The target is the DUF4911 domain-containing protein from Spirochaetales, and the binder is an antibody Fv whose heavy and light chains are each numbered sequentially from their first residue.

Target sequence: METYSLRTLNGTNDFITLLRETDEGFVIRIVRDKDGYNEIINEFMSKELFETCVRTGYLTKVEAKPLVATA

Starting antibody: VH: QVQLLESGGKLVKPGGSLRLSCAASGFTFSKYEMIWIRQAPGKGLEWISYITGRTGKTIYADSLMGRFTISRDNAKNSLYLQMNSLRTEDTAVYYCARESRGYDDYGQLRLTIDHWGQGTLVTVSS VL: DIVMTQSPLSLPVTPGEPASISCRSSQSLFDDDSNAFVEWYLQKPGQSPQLLIYLISRRASGVPDRFSGSGSGTDFTLKISRVEAEDAGVYYCMQSEEFPYTFGGGTKVEIK

A model of the two together, with the target as the first chain:
Amino acid sequence: METYSLRTLNGTNDFITLLRETDEGFVIRIVRDKDGYNEIINEFMSKELFETCVRTGYLTKVEAKPLVATA
Amino acid sequence: QVQLLESGGKLVKPGGSLRLSCAASGFTFSKYEMIWIRQAPGKGLEWISYITGRTGKTIYADSLMGRFTISRDNAKNSLYLQMNSLRTEDTAVYYCARESRGYDDYGQLRLTIDHWGQGTLVTVSS
Amino acid sequence: DIVMTQSPLSLPVTPGEPASISCRSSQSLFDDDSNAFVEWYLQKPGQSPQLLIYLISRRASGVPDRFSGSGSGTDFTLKISRVEAEDAGVYYCMQSEEFPYTFGGGTKVEIK
């Protein structure tokens, strides 16, 4: 599963995980940082919107951090 | 009313081939992902394959080892499962099922297998 | 693959009494509240499975409010507050977070 960060206007970062690709776009899970708790939203994002958001930098891929760094 | 009707199940010898069909009605077939699920006699449910609505992208359970092919014909509102190199462990009732996307009363996206056919029995025996 | 393990395998229940069915995943499904794609299905004798619960705790259309689901992470529970004769059958949990979709082994509820 791929995770993207979304920079919000208020300076917090939301995260979007792609759960599944469909013909029309992606089933996603949004995690929003809300003042002391997370708001979790299952949602659909069209392929066109997703590609635009990645191209413009609105969404930035987050790489999983390995437990052991390679030499 | 959404209806799914499987057909084609019969007795087949090991190594044989069989094609199952599922006739769909009561909904816009091409808008829905479709699934085959099987149930060996007296056993639980096993998801076996999945196909997307419009472009026909497919996913299979690894246990099938490339022996089965899911396909669809949207003009005929029909889903198919081509089964080759059949083995006795393939003996099962095969269900055609629909996956739907929608939103619940709280605005959350749901993915559910909301309709199942009545099943068709495939028996693989010498 | 994510393994879903149900217990008990068989559950005889007196009509009017509660029933509780456990389902445990081999990996943590999304462990924050009720948004993971975990479903419960009922297969009544001689019938195809039918959807009861989706998103861990949401009742499907037409499902009576005596059915409730809960859980997070690896542990999920279906409860029937007062079992009726029509509730007999085999209950299956399923995860659809990732392929392959996997079902629990089933819990046969029998009315005594």
């Amino acid at each position: 599963m791929e995770t993207y960060s979304l920079r919000t206007l208020n300076g917090t970062n939301d995260f979007i995980t792609l759960l599944r690709e469909t013909d029309e776009g992606f089933v996603i899970r949004i995690v929003r940082d809300k003042d002391g708790y997370n708001e979790i939203i299952n949602e659909f994002m069209s392929k066109e919107l997703f590609e635009t958001c990645v191209r413009t930098g609105y969404l930035t891929k987050v790489e999983a951090k390995p437990l052991v760094a390679t030499a | 009313q959404v209806q799914l009707l499987e057909s084609g199940g019969k007795l087949v010898k090991p190594g044989g081939s069989l094609r199952l069909s599922c006739a769909a009605s009561g909904f816009t077939f091409s808008k829905y992902e479709m699934i085959w699920i099987r149930q060996a006699p007296g056993k639980g449910l096993e998801w076996i394959s999945y196909i997307t609505g419009r472009t026909g992208k497919t996913i299979y359970a690894d246990s099938l080892m490339g022996r089965f092919t899911i396909s669809r014909d949207n003009a005929k509102n029909s889903l198919y499962l081509q089964m080759n190199s059949l083995r006795t462990e393939d003996t099962a009732v095969y269900y055609c099922a629909r996956e739907s996307r929608g939103y619940d009363d709280y605005g959350q996206l749901r993915l559910t297998i909301d309709h199942w056919g009545q099943g068709t029995l495939v028996t693989v025996s010498s | 693959d994510i393994v879903m393990t149900q217990s008990p395998l068989s559950l005889p229940v007196t009509p009017g009494e509660p029933a509780s069915i456990s389902c445990r995943s081999s990996q943590s499904l999304f462990d924050d509240d009720s948004n993971a794609f975990v479903e419960w299905y009922l297969q009544k004798p001689g019938q195809s499975p039918q959807l009861l619960i989706y998103l861990i705790s949401r009742r499907a259309s037409g499902v009576p409010d005596r059915f409730s689901g809960s859980g997070s992470g690896t542990d999920f529970t279906l409860k029937i507050s007062r079992v009726e004769a029509e509730d007999a059958g085999v209950y299956y949990c399923m995860q659809s977070e990732e392929f392959p979709y996997t079902f629990g082994g089933g819990t046969k509820v029998e009315i005594k």

The structures and the outcomes below are all computed, not measured, so experiments could disagree with any of them.

The first step makes the heavy-chain mutation Q108N, and it is predicted to be helpful. In the starting antibody, the side chain of heavy-chain Gln108, in CDR-H3, hydrogen-bonds to the backbone of target Ile40 and Asn42. Asn108 is one methylene shorter and has no steady contact with the target. Nearby, heavy-chain Arg101 now packs against target Phe44, and heavy-chain Tyr103 trades its packing on target Glu43 for a hydrogen bond to the backbone of Phe44. The salt bridge from heavy-chain Glu99 to target Arg20 is lost. The benefit is not explained by residue 108 itself; one possible contributor is that heavy-chain Glu33 no longer sits close to target Asp23, which carries the same charge. Q108N enters the baseline.

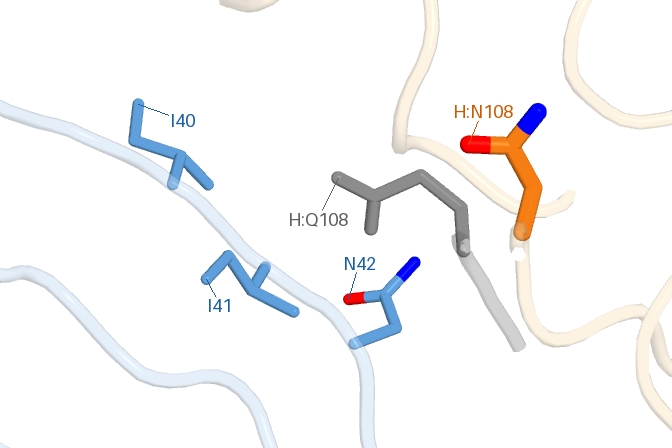
Heavy-chain Q108N beside target Ile40, Ile41 and Asn42, with the old side chain in gray, the new one in orange and the target's residues in blue. Here and below, any dashes link polar atoms that lie close in one sampled model; the description keeps to bonds found in a majority of the models.

Two mutations arrive together in the second step, heavy-chain L109Y and light-chain F30W, and the pair is predicted to be helpful. Heavy-chain Leu109, in CDR-H3, packs on target Val27, Asn42 and Glu43. Tyr109 keeps all three, reaches Phe44 as well, and its backbone hydrogen-bonds to Asn42. In CDR-L1, light-chain Phe30 packs on target Arg29 and Ile40, and Trp30 adds Val31. The salt bridge between heavy-chain Glu99 and target Arg20 returns, while heavy-chain Arg101 loses Phe44. Larger aromatic side chains probably cover more of this surface, but the step cannot say which mutation matters more. Both join the baseline.

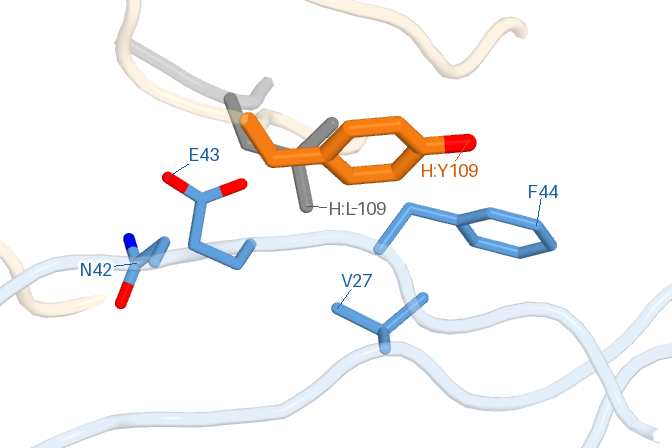
Heavy-chain L109Y against target Val27, Asn42, Glu43 and Phe44.

Heavy-chain Y109V and light-chain N35S form the third step, a pair predicted to be harmful. Val109 still touches the same four target residues as Tyr109, and its backbone still bonds to Asn42. Light-chain Asn35, in CDR-L1, does two jobs in the baseline: its backbone hydrogen-bonds to target Arg29 and Asn42, while its side chain bonds to the backbone of Ile40 and packs there. Ser35 keeps only the backbone bonds. Heavy-chain Tyr103 also loses its bond to the backbone of Phe44, although heavy-chain Asn108 gains contacts with Ile41 and Asn42. Valine's smaller surface at 109 may be part of the cost, but the two mutations are not separated. The baseline stays as it was.

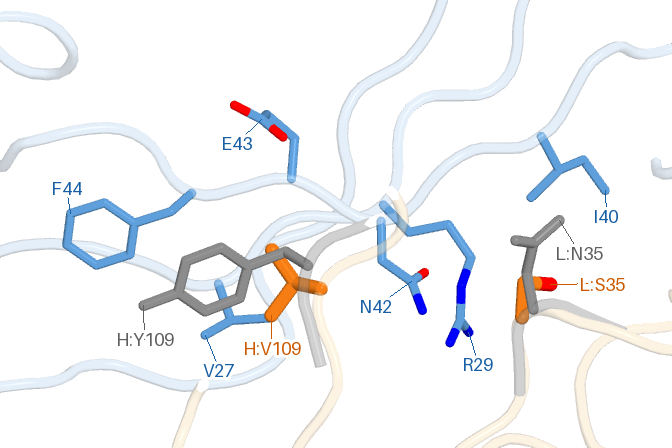
Heavy-chain Y109V and light-chain N35S, with target Val27, Arg29, Ile40, Asn42, Glu43 and Phe44.

The fourth step pairs heavy-chain L111F with light-chain N35V, and together they are predicted to be harmless, neither gaining nor losing noticeably. Heavy-chain Leu111, in CDR-H3, makes only slight contact with target Arg20 and Val27, whereas Phe111 packs on both. Val35 cannot make the side-chain hydrogen bond that Asn35 makes to the backbone of Ile40, yet it still packs on Ile40 and keeps its backbone bonds to Arg29 and Asn42. Heavy-chain Arg54 gains a salt bridge with target Glu24, and light-chain Phe37 loses its packing on Val27. Gains and losses may simply offset each other. The baseline is unchanged.

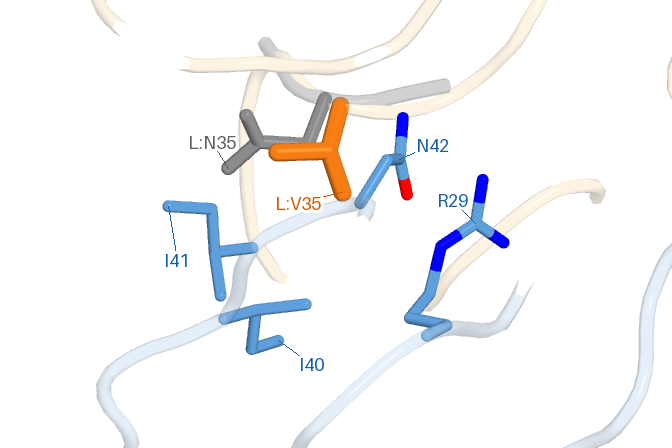
Light-chain N35V near target Arg29, Ile40, Ile41 and Asn42.

In the fifth step, heavy-chain K57Y and Y109I are combined, and the result is predicted to be very harmful: the model no longer places the antibody on the target with any confidence, so there are no new contacts to compare. In the baseline, heavy-chain Lys57, in CDR-H2, forms a salt bridge with target Glu21, although it also lies near the like-charged Lys47. Tyr109 packs on Val27, Asn42, Glu43 and Phe44. The pair removes a positive charge facing an acid and an aromatic ring from the center of CDR-H3, and either loss could plausibly contribute. Neither mutation is kept.

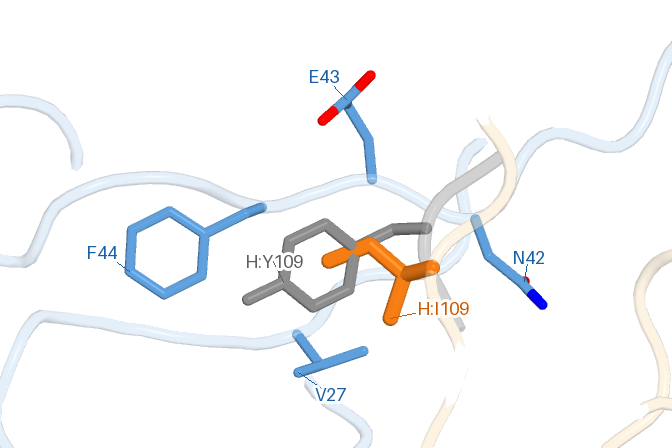
Heavy-chain Y109I, with target Val27, Asn42, Glu43 and Phe44.

Heavy-chain G53S and light-chain S96I make up the sixth step, and the pair is predicted to be harmless. The backbone of heavy-chain Gly53, in CDR-H2, hydrogen-bonds to target Asp23; Ser53 loses that bond and only grazes Asp23 and Glu24. Light-chain residue 96, in CDR-L3, meets target Arg20 through its backbone, and Ile96 does so just as Ser96 does, which may be why the new side chain matters little. Heavy-chain Arg54 gains a salt bridge with Glu24, and heavy-chain Asn108 gains contact with Asn42, while heavy-chain Tyr103 gives up its bond to the backbone of Phe44. The baseline stands.

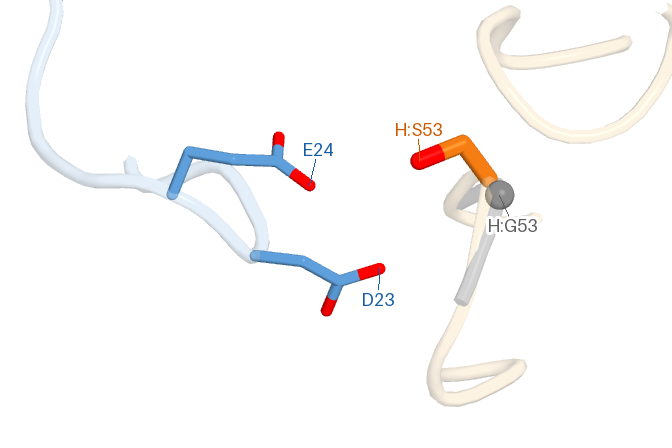
Heavy-chain G53S beside target Asp23 and Glu24.

The seventh step joins heavy-chain Y50V to light-chain N35L, and this pair is predicted to be harmful. Heavy-chain Tyr50, in CDR-H2, touches target Arg20 only lightly, and Val50 does not reach it steadily. Leu35 keeps the backbone bonds to Arg29 and Asn42 and extends its packing from Ile40 to Ile41, but it loses the side-chain bond to the backbone of Ile40. These changes are modest and do not clearly account for the result. The baseline is kept.

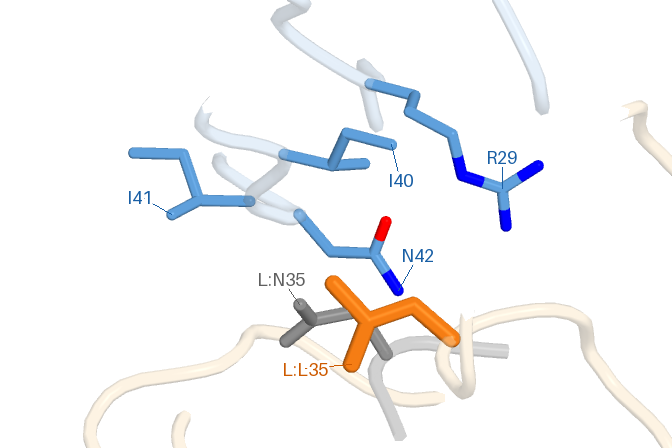
Light-chain N35L near target Arg29, Ile40, Ile41 and Asn42.

A single mutation, heavy-chain G107N, is the eighth step, and it is predicted to be harmless. Neither Gly107 nor Asn107, in CDR-H3, has steady contact with the target, and no other contact changes. A polar side chain that meets nothing would be expected to alter little. The baseline does not change.

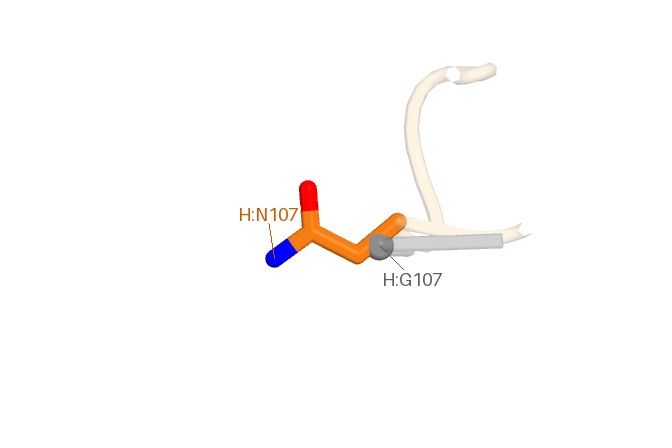
Heavy-chain G107N, with no target residue close enough to be drawn.

Heavy-chain G53N and Y109F come together in the ninth step and are predicted to be harmless. Asn53 retains the backbone bond to target Asp23 that Gly53 makes and adds a hydrogen bond to Glu24. Phe109 packs on the same four residues as Tyr109, Val27, Asn42, Glu43 and Phe44, but its backbone bond to Asn42 is gone. Heavy-chain Arg54 also gains a salt bridge with Glu24. The shared aromatic ring probably preserves most of what position 109 offers. With no clear gain, the baseline remains.

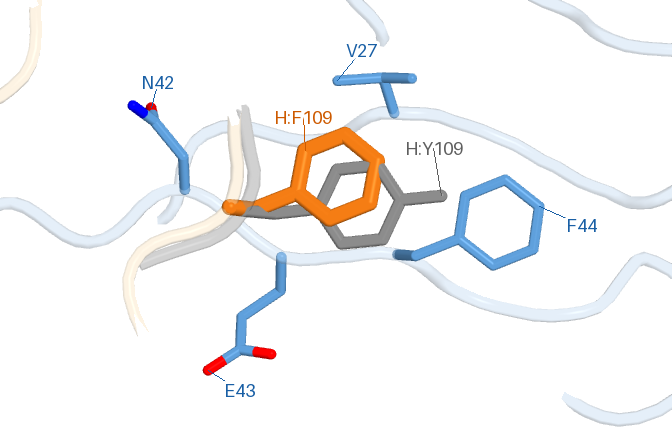
Heavy-chain Y109F against target Val27, Asn42, Glu43 and Phe44.

The tenth step changes the light chain twice, with L29E and Y101W, and the pair is predicted to be harmless. Light-chain Leu29, in CDR-L1, lightly touches target Arg29; Glu29 touches Thr70 instead, just as lightly. In CDR-L3, Tyr101 both packs on and hydrogen-bonds to target Arg20, whereas Trp101 only packs. Light-chain Trp30 loses its packing on Arg29, Val31 and Ile40, while heavy-chain Tyr50 gains a hydrogen bond to Arg20, which may make up for the one lost at 101. The baseline is left alone.

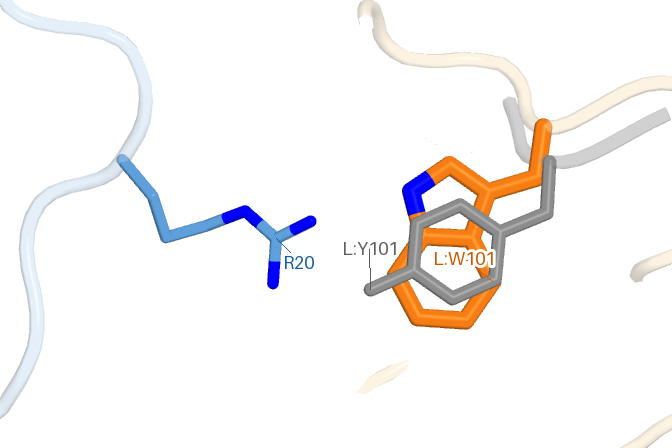
Light-chain Y101W beside target Arg20.

Light-chain W30L stands alone in the eleventh step and is predicted to be harmless. Trp30 packs on target Arg29, Val31 and Ile40; Leu30 keeps Arg29 and Ile40 but drops Val31. The backbone bond from heavy-chain Tyr109 to Asn42 also disappears. It seems that a smaller hydrophobic side chain is enough at this edge of the interface. Trp30 stays in the baseline.

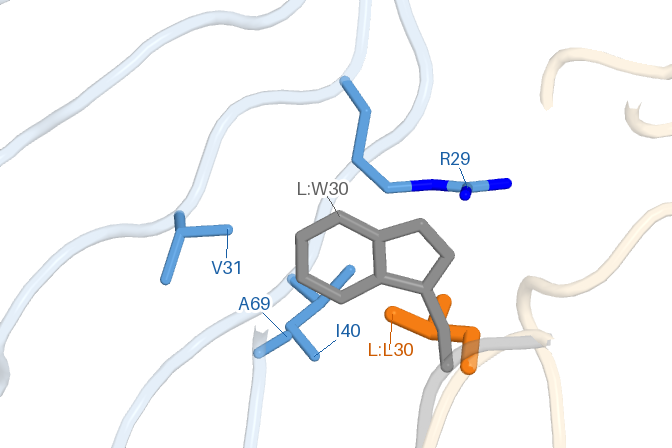
Light-chain W30L with target Arg29, Val31, Ile40 and Ala69.

For the twelfth step, heavy-chain R110Y is combined with light-chain L29E, and the pair is predicted to be helpful. Neither Arg110 nor Tyr110, in CDR-H3, has steady contact with the target, and Glu29 gives up even the light touch that Leu29 has on target Arg29. The visible changes lie elsewhere: the side chain of heavy-chain Asn108 now hydrogen-bonds to the backbone of Asn42 and packs there, while heavy-chain Tyr103 loses its bond to the backbone of Phe44 and light-chain Trp30 loses Arg29 and Val31. These contacts do not explain the gain, and the credit cannot be divided. Both mutations enter the baseline.

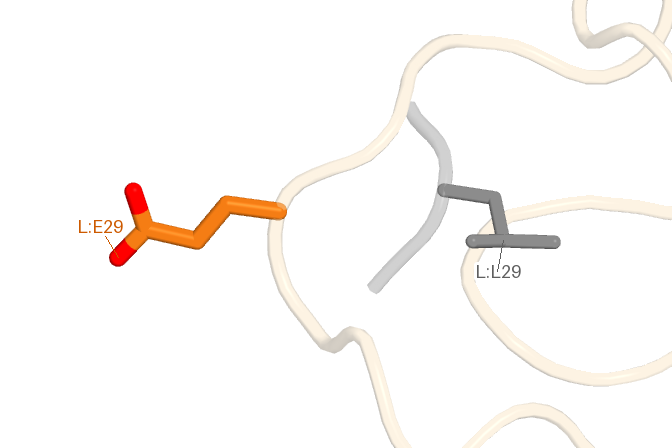
Light-chain L29E, with the old binder laid onto the new pose and no target residue close enough to be drawn.

Light-chain N35G, the thirteenth step, tests position 35 by itself and is predicted to be harmless. Gly35 has no side chain to bond to the backbone of Ile40 or pack on it, but its backbone still hydrogen-bonds to target Arg29 and Asn42. Those backbone bonds may be the more important part of this position's role. Asn35 remains in the baseline.

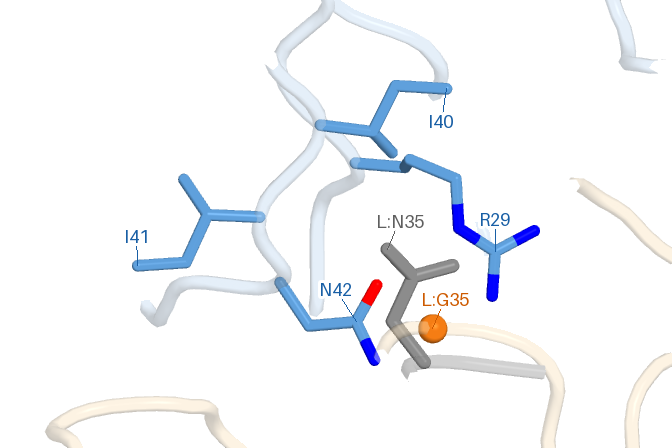
Light-chain N35G near target Arg29, Ile40, Ile41 and Asn42.

Another lone mutation, heavy-chain Y103V, makes the fourteenth step, and it is predicted to be harmful. Tyr103, in CDR-H3, hydrogen-bonds to target Glu43 and packs on it; Val103 has no steady contact. Valine's side chain is smaller and cannot hydrogen-bond, which plausibly explains the loss. Heavy-chain Asn108 also shifts its packing from Asn42 to Ile41. The baseline keeps Tyr103.

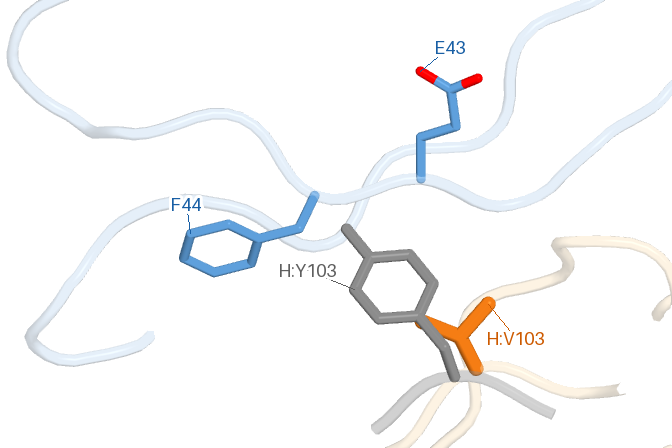
Heavy-chain Y103V beside target Glu43 and Phe44.

The fifteenth step carries heavy-chain N108Q and Y109L, which restore the starting residues at both positions, and it is predicted to be very harmful. Gln108 only brushes Ile41, losing the bond and packing that Asn108 has with Asn42. Leu109 still packs on Val27, Asn42 and Glu43, but it loses Phe44 and the backbone bonds to Asn42. The whole antibody also shifts on the target, and light-chain Asn35 loses its backbone bond to Arg29. Losing the large aromatic ring at 109 may contribute, but the two mutations are not separated. Both are dropped.

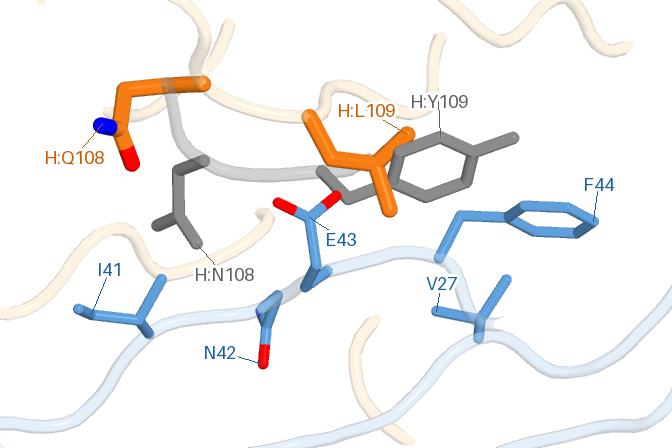
Heavy-chain N108Q and Y109L, with target Val27, Ile41, Asn42, Glu43 and Phe44.

Heavy-chain Y50P and light-chain F37L make the sixteenth step, and the pair is predicted to be very harmful. Light-chain Phe37, in CDR-L1, packs on target Leu19, Val27 and Asn42, while Leu37 has only slight contact with Leu19, Arg29 and Asn42. Pro50 loses Tyr50's light touch on Arg20. Light-chain Ser96 and Phe99 also lose their contacts with Arg20, although heavy-chain Glu33 gains a salt bridge with it. The smaller, non-aromatic side chain at 37 probably fills the hydrophobic patch less well, but Pro50 may share the blame. The baseline does not move.

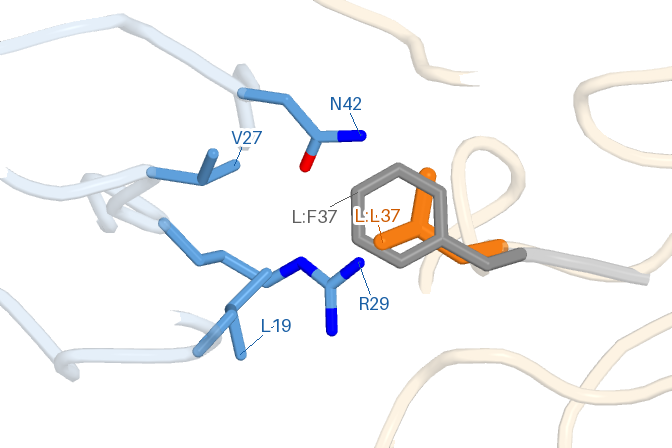
Light-chain F37L against target Leu19, Val27, Arg29 and Asn42.

The best design is therefore the baseline set at the twelfth step, which carries heavy-chain Q108N, L109Y and R110Y and light-chain L29E and F30W. It is predicted to bind far better than the starting antibody.

Final antibody: VH: QVQLLESGGKLVKPGGSLRLSCAASGFTFSKYEMIWIRQAPGKGLEWISYITGRTGKTIYADSLMGRFTISRDNAKNSLYLQMNSLRTEDTAVYYCARESRGYDDYGNYYLTIDHWGQGTLVTVSS VL: DIVMTQSPLSLPVTPGEPASISCRSSQSEWDDDSNAFVEWYLQKPGQSPQLLIYLISRRASGVPDRFSGSGSGTDFTLKISRVEAEDAGVYYCMQSEEFPYTFGGGTKVEIK

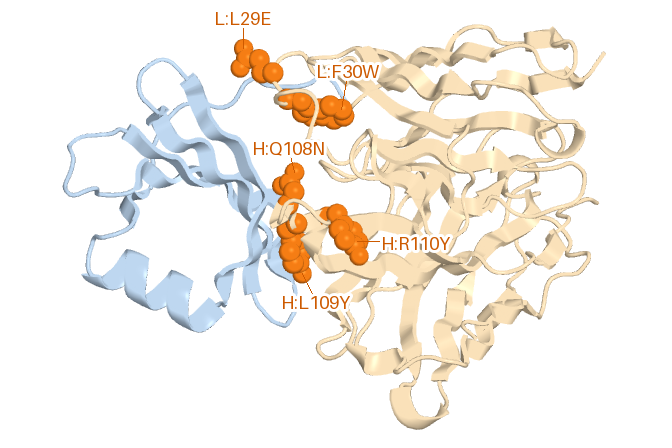
The whole final complex, with the target in pale blue, the binder in pale orange and the side chains that differ from the start as orange spheres.

What the predictions favor on this target is an aromatic center with matched charges around it. Heavy-chain 109 lies over Val27, Asn42, Glu43 and Phe44 and seems to need a large aromatic side chain: tyrosine arrives in a helpful pair and phenylalanine in a harmless one, while valine, isoleucine and leucine all appear in harmful pairs. Heavy-chain 103 is the clearest case, since Y103V is harmful on its own; it wants a tyrosine that can both pack on and hydrogen-bond to Glu43. Light-chain 37 probably wants phenylalanine against Leu19 and Val27, though its only test is shared with Y50P. At heavy-chain 108, asparagine looks preferable to glutamine.

Around this center, the acidic residues Glu21, Asp23 and Glu24 suit the basic side chains of heavy-chain Lys57, Arg54 and Arg101, and the hydroxyls of Thr52 and Thr55. The basic Arg20 and Arg29 suit heavy-chain Glu99 and light-chain Glu97. Of these, only Lys57 is ever changed, and only alongside Y109I, so the rest is inferred from contacts. Heavy-chain Glu33 remains close to Glu24, an untested mismatch.

Other positions are more forgiving. Light-chain 35 tolerates glycine, apparently because its backbone does much of the work, and light-chain 30 accepts leucine in place of tryptophan. The main things to avoid are small or merely aliphatic side chains where the center has aromatic ones, and giving up a charge that faces its opposite.